Tuning a nanobody against an ArnR1-like winged helix-turn-helix protein

Target sequence: MSRSNRGKYQSIEKILYLANQDKMLNVSVRESEGTDLNNRVNLLLDSNCLEFVKNNGEDKFYKTTKKGKVKLLKMQIKVRKEMGKPTDIHEFELEELLES

Starting nanobody: QVQLVESGGGLVQAGGSLRLSCAASGRTFSIKFMGWFRQAPGKEREIVGAISLSRDRPYYADSVRGRVTISRDYAQNTVYLQMNSLKPEDTAVYYCAALKELRPNSLWTPGGMDYWGQGTQVTVSS

Here is the predicted structure of the unmutated complex.
Amino acid sequence: MSRSNRGKYQSIEKILYLANQDKMLNVSVRESEGTDLNNRVNLLLDSNCLEFVKNNGEDKFYKTTKKGKVKLLKMQIKVRKEMGKPTDIHEFELEELLES
Amino acid sequence: QVQLVESGGGLVQAGGSLRLSCAASGRTFSIKFMGWFRQAPGKEREIVGAISLSRDRPYYADSVRGRVTISRDYAQNTVYLQMNSLKPEDTAVYYCAALKELRPNSLWTPGGMDYWGQGTQVTVSS
Repeated sequence: MSRSNRGKYQSIEKILYLANQDKMLNVSVRESEGTDLNNRVNLLLDSNCLEFVKNNGEDKFYKTTKKGKVKLLKMQIKVRKEMGKPTDIHEFELEELLES
Repeated sequence: QVQLVESGGGLVQAGGSLRLSCAASGRTFSIKFMGWFRQAPGKEREIVGAISLSRDRPYYADSVRGRVTISRDYAQNTVYLQMNSLKPEDTAVYYCAALKELRPNSLWTPGGMDYWGQGTQVTVSS
């Protein structure tokens, strides 16, 4: 059985990260409207950072678009700078994505 | 469908130099990035550097910056790692890896690479 991402407070960064994985982001079809997860997924769909892929009757599947991948890297860089952590490889990946 | 074969490893004295080679074969047209990782005993595998094949643009990890150069032979689908001023802490198994398409986090997580070589041992004696 696929495991839905049932966390009630998935951050934007976590959603984009999970949707960037090969297995994609899966959200139960029983996900209540008005939840934080549902609202954030819709926000990212509306901003073209996620795209719908399929519905298997149990879960809906989403993947991160190129715009969403850029957003994810920018968010990772911001968080890492705030923590005093290196960002050089993230910035390298970001530049390569923007130039592709 | 892509095979990577490393060569050039061996024993070298501290302060010395070594050139590693990674030959790619098979469906090499699909590869956009190649890189070098290393793993010392008891440590996690870490990136040494990578190169964008389409843009000929390298990345080097801080631990080796200034001491290594990645270059390529376009005609032979071969990428080289020139290592200079070697130190005992550079002792590790060095792996070549290749990637078809860049995705966030691909270059620093081993699970982000599509193909791996078998590794070549580099030992730096004091």

The site on this ArnR1-like winged helix-turn-helix domain-containing protein is mostly helical. One stretch carries the acidic Asp88, Glu93, Glu95, Glu96 and Glu99 around hydrophobic Ile89 and Phe92. Nearby lie Lys69, Leu72, Leu73 and Leu97, and a polar run of Asn20, Gln21 and Asp22. The nanobody approaches mainly through its CDR2 and CDR3 loops, and its numbering is sequential rather than by an antibody scheme. All structures and binding effects here are model predictions, so experiments could tell a different story.

The first design mutates tryptophan 108 to threonine and glycine 112 to arginine, both in CDR3, and is expected to be a much stronger binder than the start. Trp108 lay against the target's Ile89, His90 and Glu93, while the smaller threonine keeps only Ile89. Arg112 reaches where glycine could not, hydrogen bonding to the target's Gln21. Either mutation could be responsible, and both carry into the current lead.

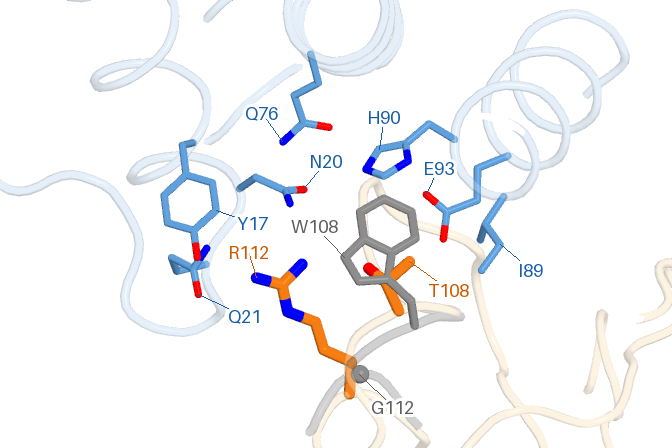
Tryptophan 108 to threonine and glycine 112 to arginine near Gln21, Ile89, His90 and Glu93, with old side chains gray, new ones orange and target residues blue. These views use one predicted model apiece and draw its polar contacts as dashes; the discussion ignores those that don't recur across predictions.

Next come arginine 57 to lysine in CDR2, with arginine 103 to lysine and proline 104 to valine in CDR3. A much weaker binder than the current lead is expected. Lys57 keeps a salt bridge to the target's Glu95 but loses Glu96 and Phe92. Lys103 holds only the target's Asp22, and Val104 lacks proline's backbone hydrogen bond to Asn20. Preserving charge does not preserve every contact.

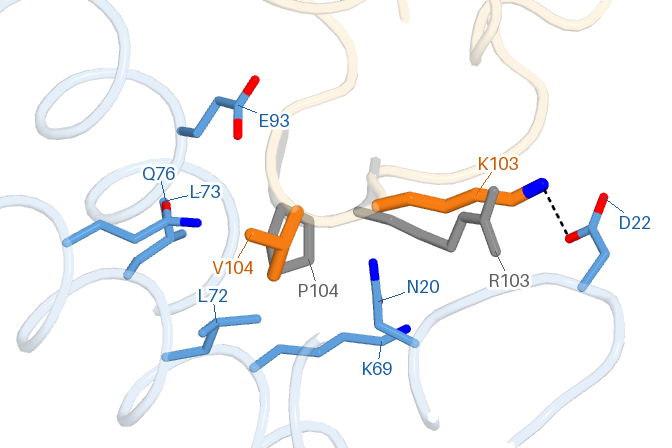
Proline 104 to valine and arginine 103 to lysine, with the target's Asn20, Asp22, Lys69, Leu72 and Leu73.

Methionine 34 to isoleucine in CDR1, plus aspartate 56 to glycine and tyrosine 59 to valine in CDR2, gives what is expected to be a stronger binder. Val59 gives up tyrosine's hydrogen bond to the target's Asp88 but still nestles against Asp88, Ile89 and Phe92. The nanobody's Asp62 also stops crowding the like-charged Asp88 and meets Pro86, which may ease repulsion. Positions 34 and 56 make no lasting target contact. All three mutations join the current lead.

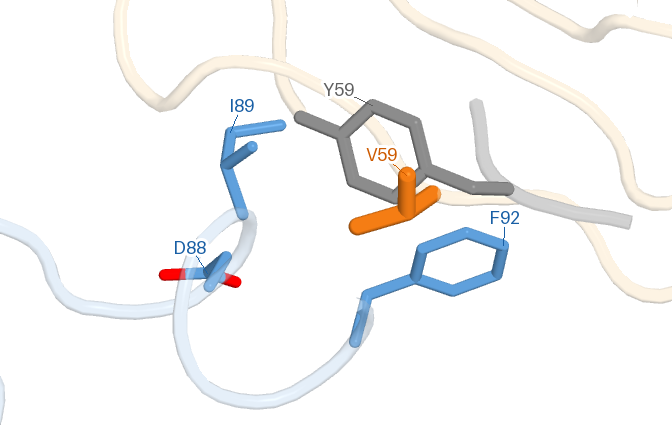
Tyrosine 59 to valine beside the target's Asp88, Ile89 and Phe92.

With arginine 55 to histidine in CDR2 and asparagine 105 to tyrosine in CDR3, the design is expected to bind much more weakly. Arg55 formed salt bridges with the target's Glu96 and Glu99, whereas the shorter, mostly neutral histidine only hydrogen bonds to Glu96. Tyr105 trades hydrogen bonds to the target's Gln76 and His90 for packing against Tyr17, Leu72 and Gln76. The added bulk apparently cannot replace the lost polar contacts.

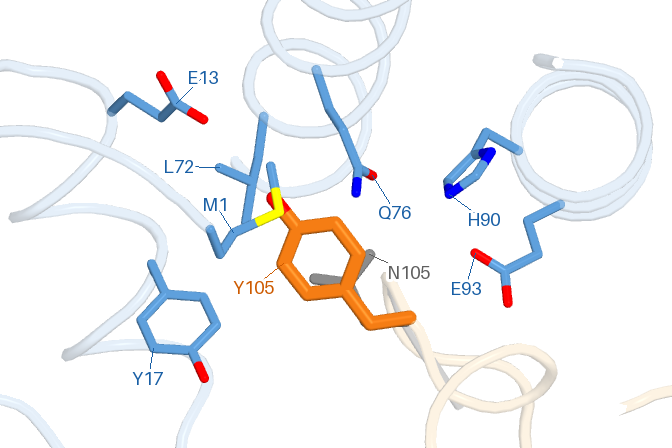
Asparagine 105 to tyrosine among the target's Tyr17, Leu72, Gln76 and His90.

Reverting valine 59 to tyrosine and arginine 112 to glycine is expected to make a weaker binder. Tyr59 regains its hydrogen bond to the target's Asp88, but the nanobody's Asp62 again sits near that acid, and Gly112 cannot reach Gln21. This suggests that at least one of the reverted residues was helping.

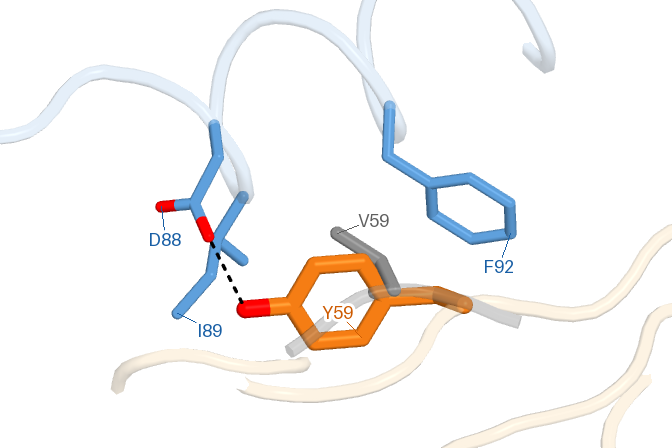
Valine 59 to tyrosine, with the target's Asp88, Ile89 and Phe92.

Another design changes proline 104 to leucine and arginine 112 to tyrosine, and it is expected to be a weaker binder. Leu104 still touches the target's Asn20, Leu72 and Leu73, but loses Lys69 and the backbone hydrogen bond to Asn20. Tyr112 merely grazes the target's Tyr17, leaving Gln21 behind.

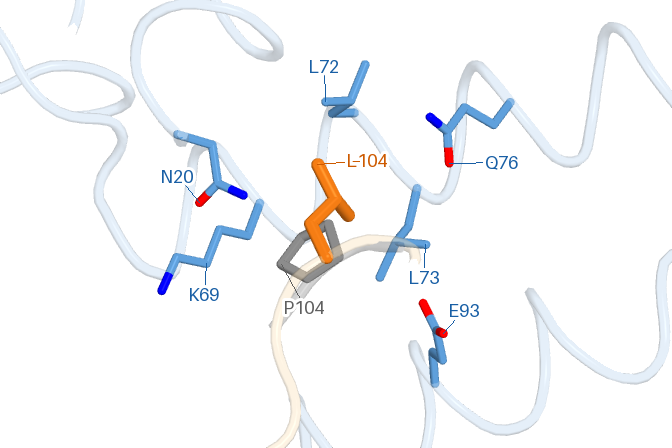
Proline 104 to leucine among the target's Asn20, Lys69, Leu72 and Leu73.

Serine 52 to arginine in CDR2, paired with arginine 103 to tyrosine, lowers the expected binding strength. Ser52 hardly reached the target, and arginine adds salt bridges to Glu96 and Glu99. Tyr103 stays against the target's Lys69 but drops Asn20 and Asp22, while the nanobody's Pro104 loses Leu72. The new salt bridges may add little because the nanobody's Arg55 already serves those glutamates.

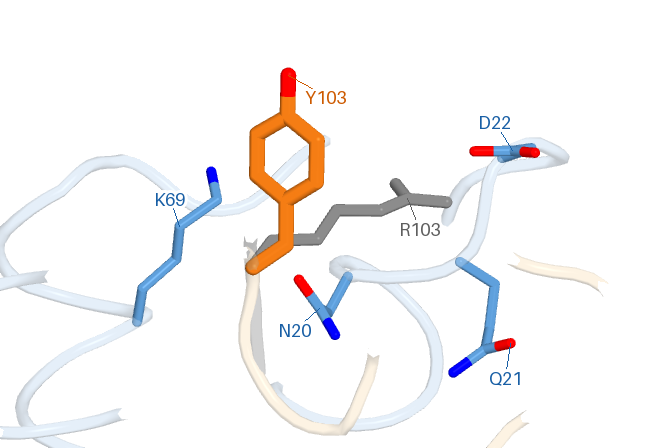
Arginine 103 to tyrosine near the target's Asn20, Asp22 and Lys69.

For leucine 102 to lysine and serine 106 to glycine, both in CDR3, the expectation is a much weaker binder. Lys102 leaves leucine's place against the target's Glu93 to form salt bridges with Glu96 and Glu99. Gly106 keeps the backbone hydrogen bond to Glu93, but glycine's flexibility could loosen the loop, and the nanobody's Arg103 does lose Asn20 and Lys69.

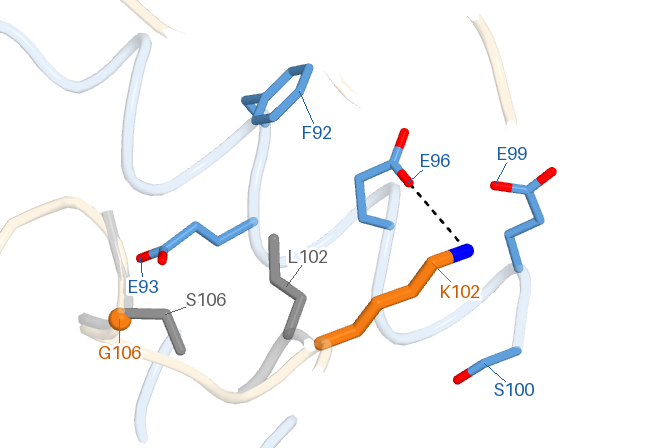
Leucine 102 to lysine and serine 106 to glycine, with the target's Glu93, Glu96 and Glu99.

Mutating leucine 102 to isoleucine and leucine 107 to tyrosine in CDR3 is expected to give a much weaker binder. Ile102 extends its contacts from the target's Glu93 to Glu96 and Leu97. Leu107, however, fitted against the target's Ile89, Phe92 and Glu93, and tyrosine retains only Phe92 and the backbone bond to Glu93. A flat ring may suit that space poorly.

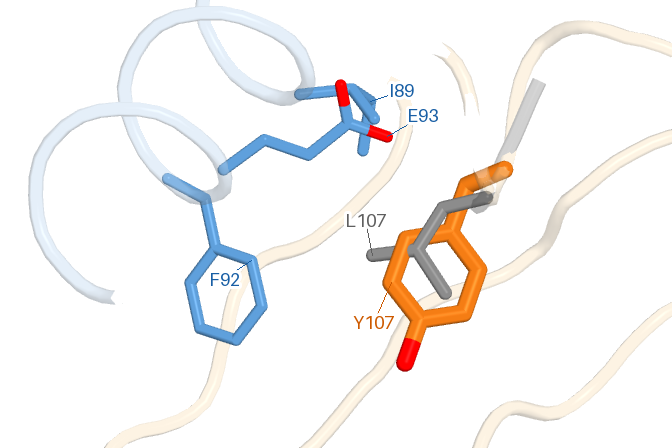
Leucine 107 to tyrosine beside the target's Ile89, Phe92 and Glu93.

Leucine 102 to glutamate together with serine 106 to proline is expected to bind far more weakly. No reliable binding arrangement emerges, so the reasons are conjecture. Glutamate would bring negative charge toward the target's Glu93, and proline lacks the backbone NH that serine could offer that residue.

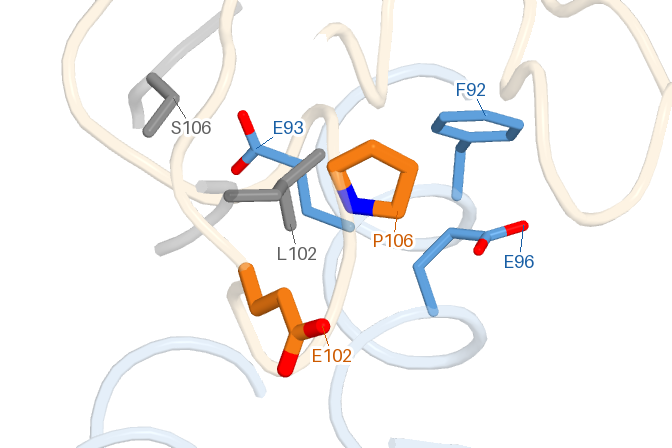
Leucine 102 to glutamate and serine 106 to proline, laid onto the earlier design's pose near the target's Phe92, Glu93 and Glu96.

Arginine 103 to valine and methionine 113 to tyrosine, both in CDR3, yield an expected stronger binder. Val103 keeps the target's Lys69 but gives up Asn20 and Asp22, which the nanobody's Arg112 now engages. Its Leu102 and Pro104 both gain the target's Leu97, suggesting a better seated loop. Tyr113, like the methionine, has no steady target contact, though it could act indirectly. Both mutations enter the current lead.

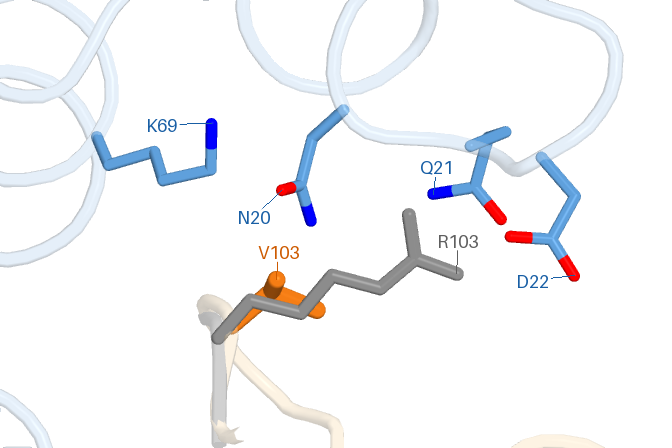
Arginine 103 to valine near the target's Asn20, Asp22 and Lys69.

A design with arginine 57 to glutamate and proline 104 to serine is expected to be a much weaker binder than this updated lead. Glu57 replaces salt bridges to the target's Glu95 and Glu96 with likely repulsion. Small, polar Ser104 keeps the backbone bond to Asn20 but no longer reaches the target's Leu72 or Leu97.

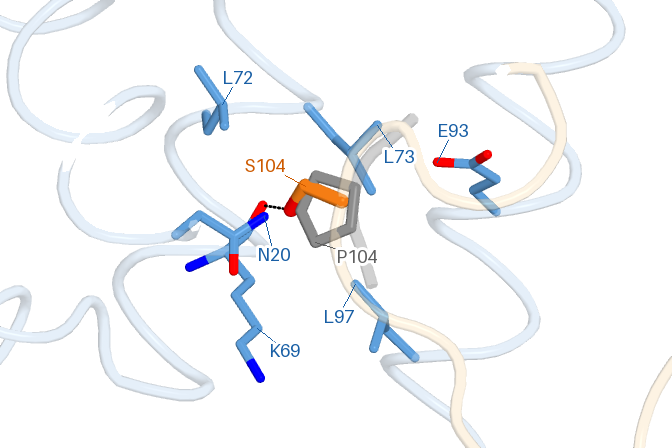
Proline 104 to serine among the target's Asn20, Lys69, Leu72, Leu73 and Leu97.

Expected binding also falls sharply with leucine 102 to glutamine and proline 104 to valine. Gln102 exchanges packing against the target's Glu93, Glu96 and Leu97 for a hydrogen bond to the Glu93 backbone. Val104 preserves most of proline's contacts but also misses Leu97, so lost hydrophobic cover there is a plausible cost.

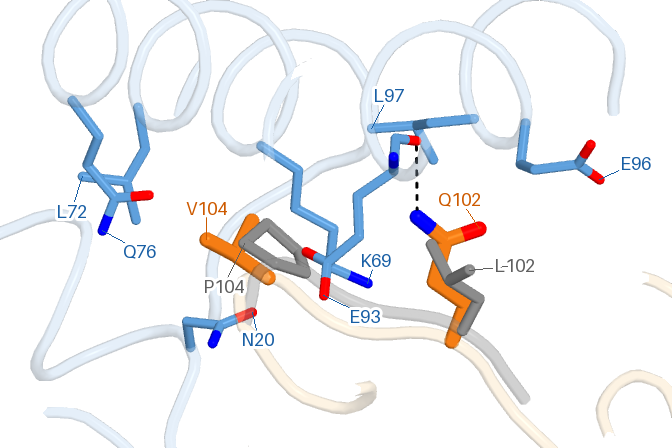
Proline 104 to valine and leucine 102 to glutamine, with the target's Asn20, Glu93, Glu96 and Leu97.

Combining serine 52 to leucine, proline 104 to asparagine and arginine 112 to glycine is expected to produce a much weaker binder. Leu52 touches the target's Glu96, but CDR3 shifts. Asn104 leaves the target's leucines for Lys63 and Thr64, and Gly112 loses Asn20 and Asp22. The loop seems to have slipped off its hydrophobic seat.

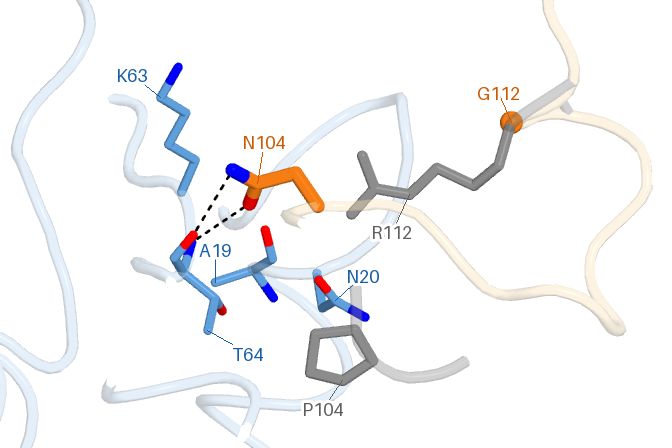
Proline 104 to asparagine and arginine 112 to glycine near the target's Asn20, Lys63 and Thr64, with the old binder laid onto the new pose.

The pairing of valine 59 to tyrosine with arginine 112 to methionine is expected to bind much more weakly. Tyr59 hydrogen bonds to the target's Asp88, and once more the nanobody's Asp62 ends up near that acid. Methionine is long but uncharged, and makes neither of arginine's links to the target's Asn20 and Asp22.

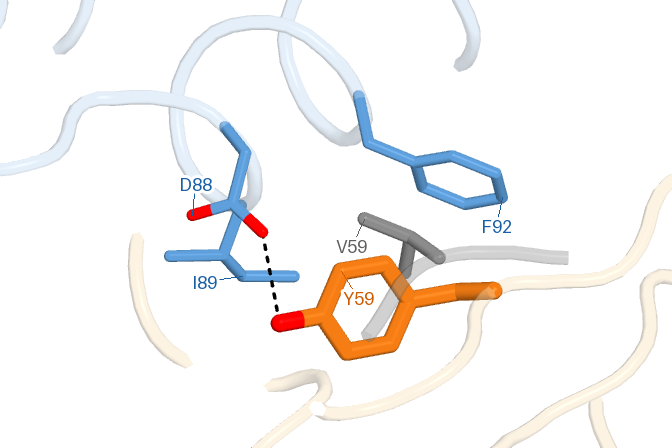
Valine 59 to tyrosine next to the target's Asp88, Ile89 and Phe92.

When valine 103 goes to tyrosine and arginine 112 to methionine, a much weaker binder is expected. Tyr103 rests against the target's Lys69 as valine did, while Met112 finds no steady partner. The contacts point toward the lost arginine, though tyrosine's bulk may contribute.

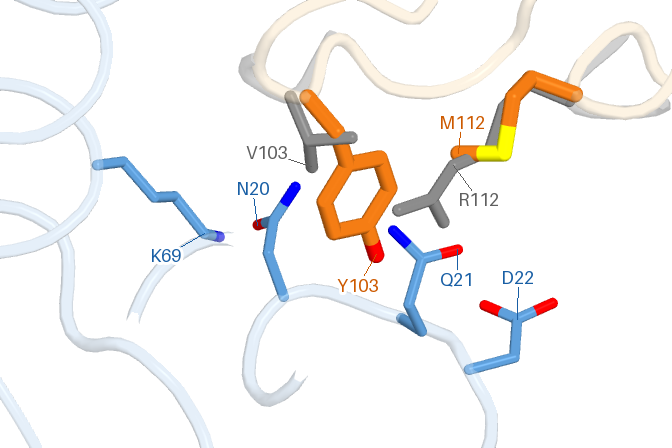
Valine 103 to tyrosine and arginine 112 to methionine, with the target's Asn20, Asp22 and Lys69.

Changing arginine 55 to methionine and arginine 57 to leucine is expected to weaken binding greatly. The design has no dependable docked position. Neutral side chains cannot form the arginines' salt bridges to the target's Glu95, Glu96 and Glu99, which probably anchor CDR2.

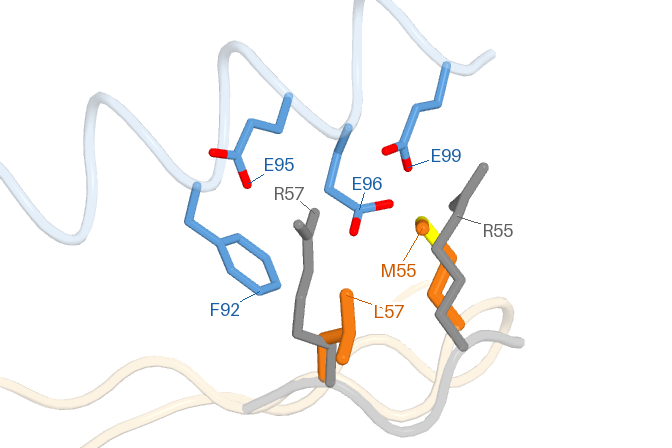
Arginine 55 to methionine and arginine 57 to leucine, laid onto the earlier design's pose near the target's Glu95, Glu96 and Glu99.

Serine 52 to tyrosine, proline 104 to leucine and threonine 108 to isoleucine together make an expected much weaker binder. Its placement is too uncertain to read contacts from. Each mutation adds bulk, near the target's Glu96, Leu73 and Ile89 respectively, so crowding is possible but unproven.

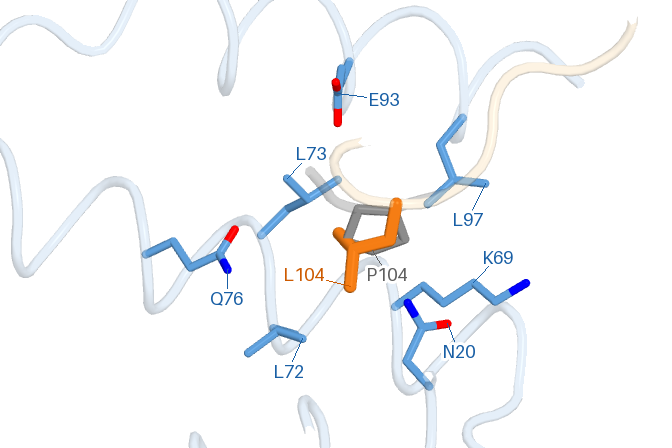
Proline 104 to leucine, with the target's Asn20, Lys69, Leu72, Leu73 and Leu97.

The best design overall carries Ile34, Gly56, Val59, Val103, Thr108, Arg112 and Tyr113. It is expected to be a much stronger binder than the start, and its interface is confidently modelled.

Final nanobody: QVQLVESGGGLVQAGGSLRLSCAASGRTFSIKFIGWFRQAPGKEREIVGAISLSRGRPVYADSVRGRVTISRDYAQNTVYLQMNSLKPEDTAVYYCAALKELVPNSLTTPGRYDYWGQGTQVTVSS

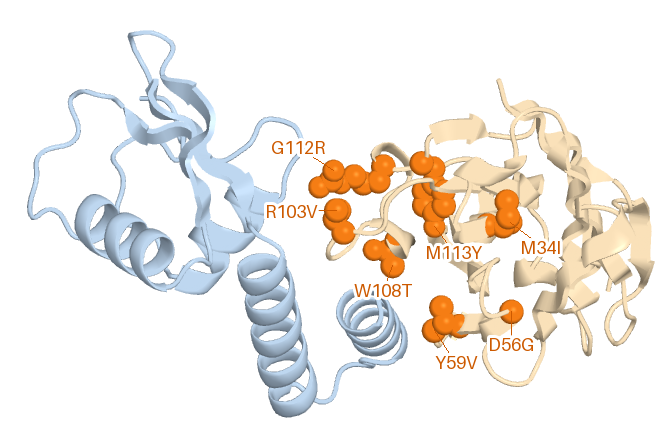
The final complex, with the target pale blue, the nanobody pale orange and side chains that differ from the start as orange spheres.

Because the mutations came in groups, individual preferences remain inferences. The predictions favor nanobody arginines at 55 and 57 facing the target's Glu95, Glu96 and Glu99, and another at 112 for Asn20 and Asp22. They favor compact hydrophobic side chains in between: Pro104 against the target's Leu72, Leu73 and Leu97, Leu102 against Leu97, Val103 against Lys69, and Leu107 and Val59 against Ile89 and Phe92. The favored designs also keep Asn105 for the target's Gln76, backbone hydrogen bonds from positions 105 to 107 to Glu93, and a small Thr108 beside Ile89.

The predictions argue against acids facing the target's glutamates, replacing Pro104 or Arg112, and larger side chains at 52. Extra salt bridges alone do not improve the expected binding here, since both designs that add a positive residue beside Glu96 and Glu99 fare worse.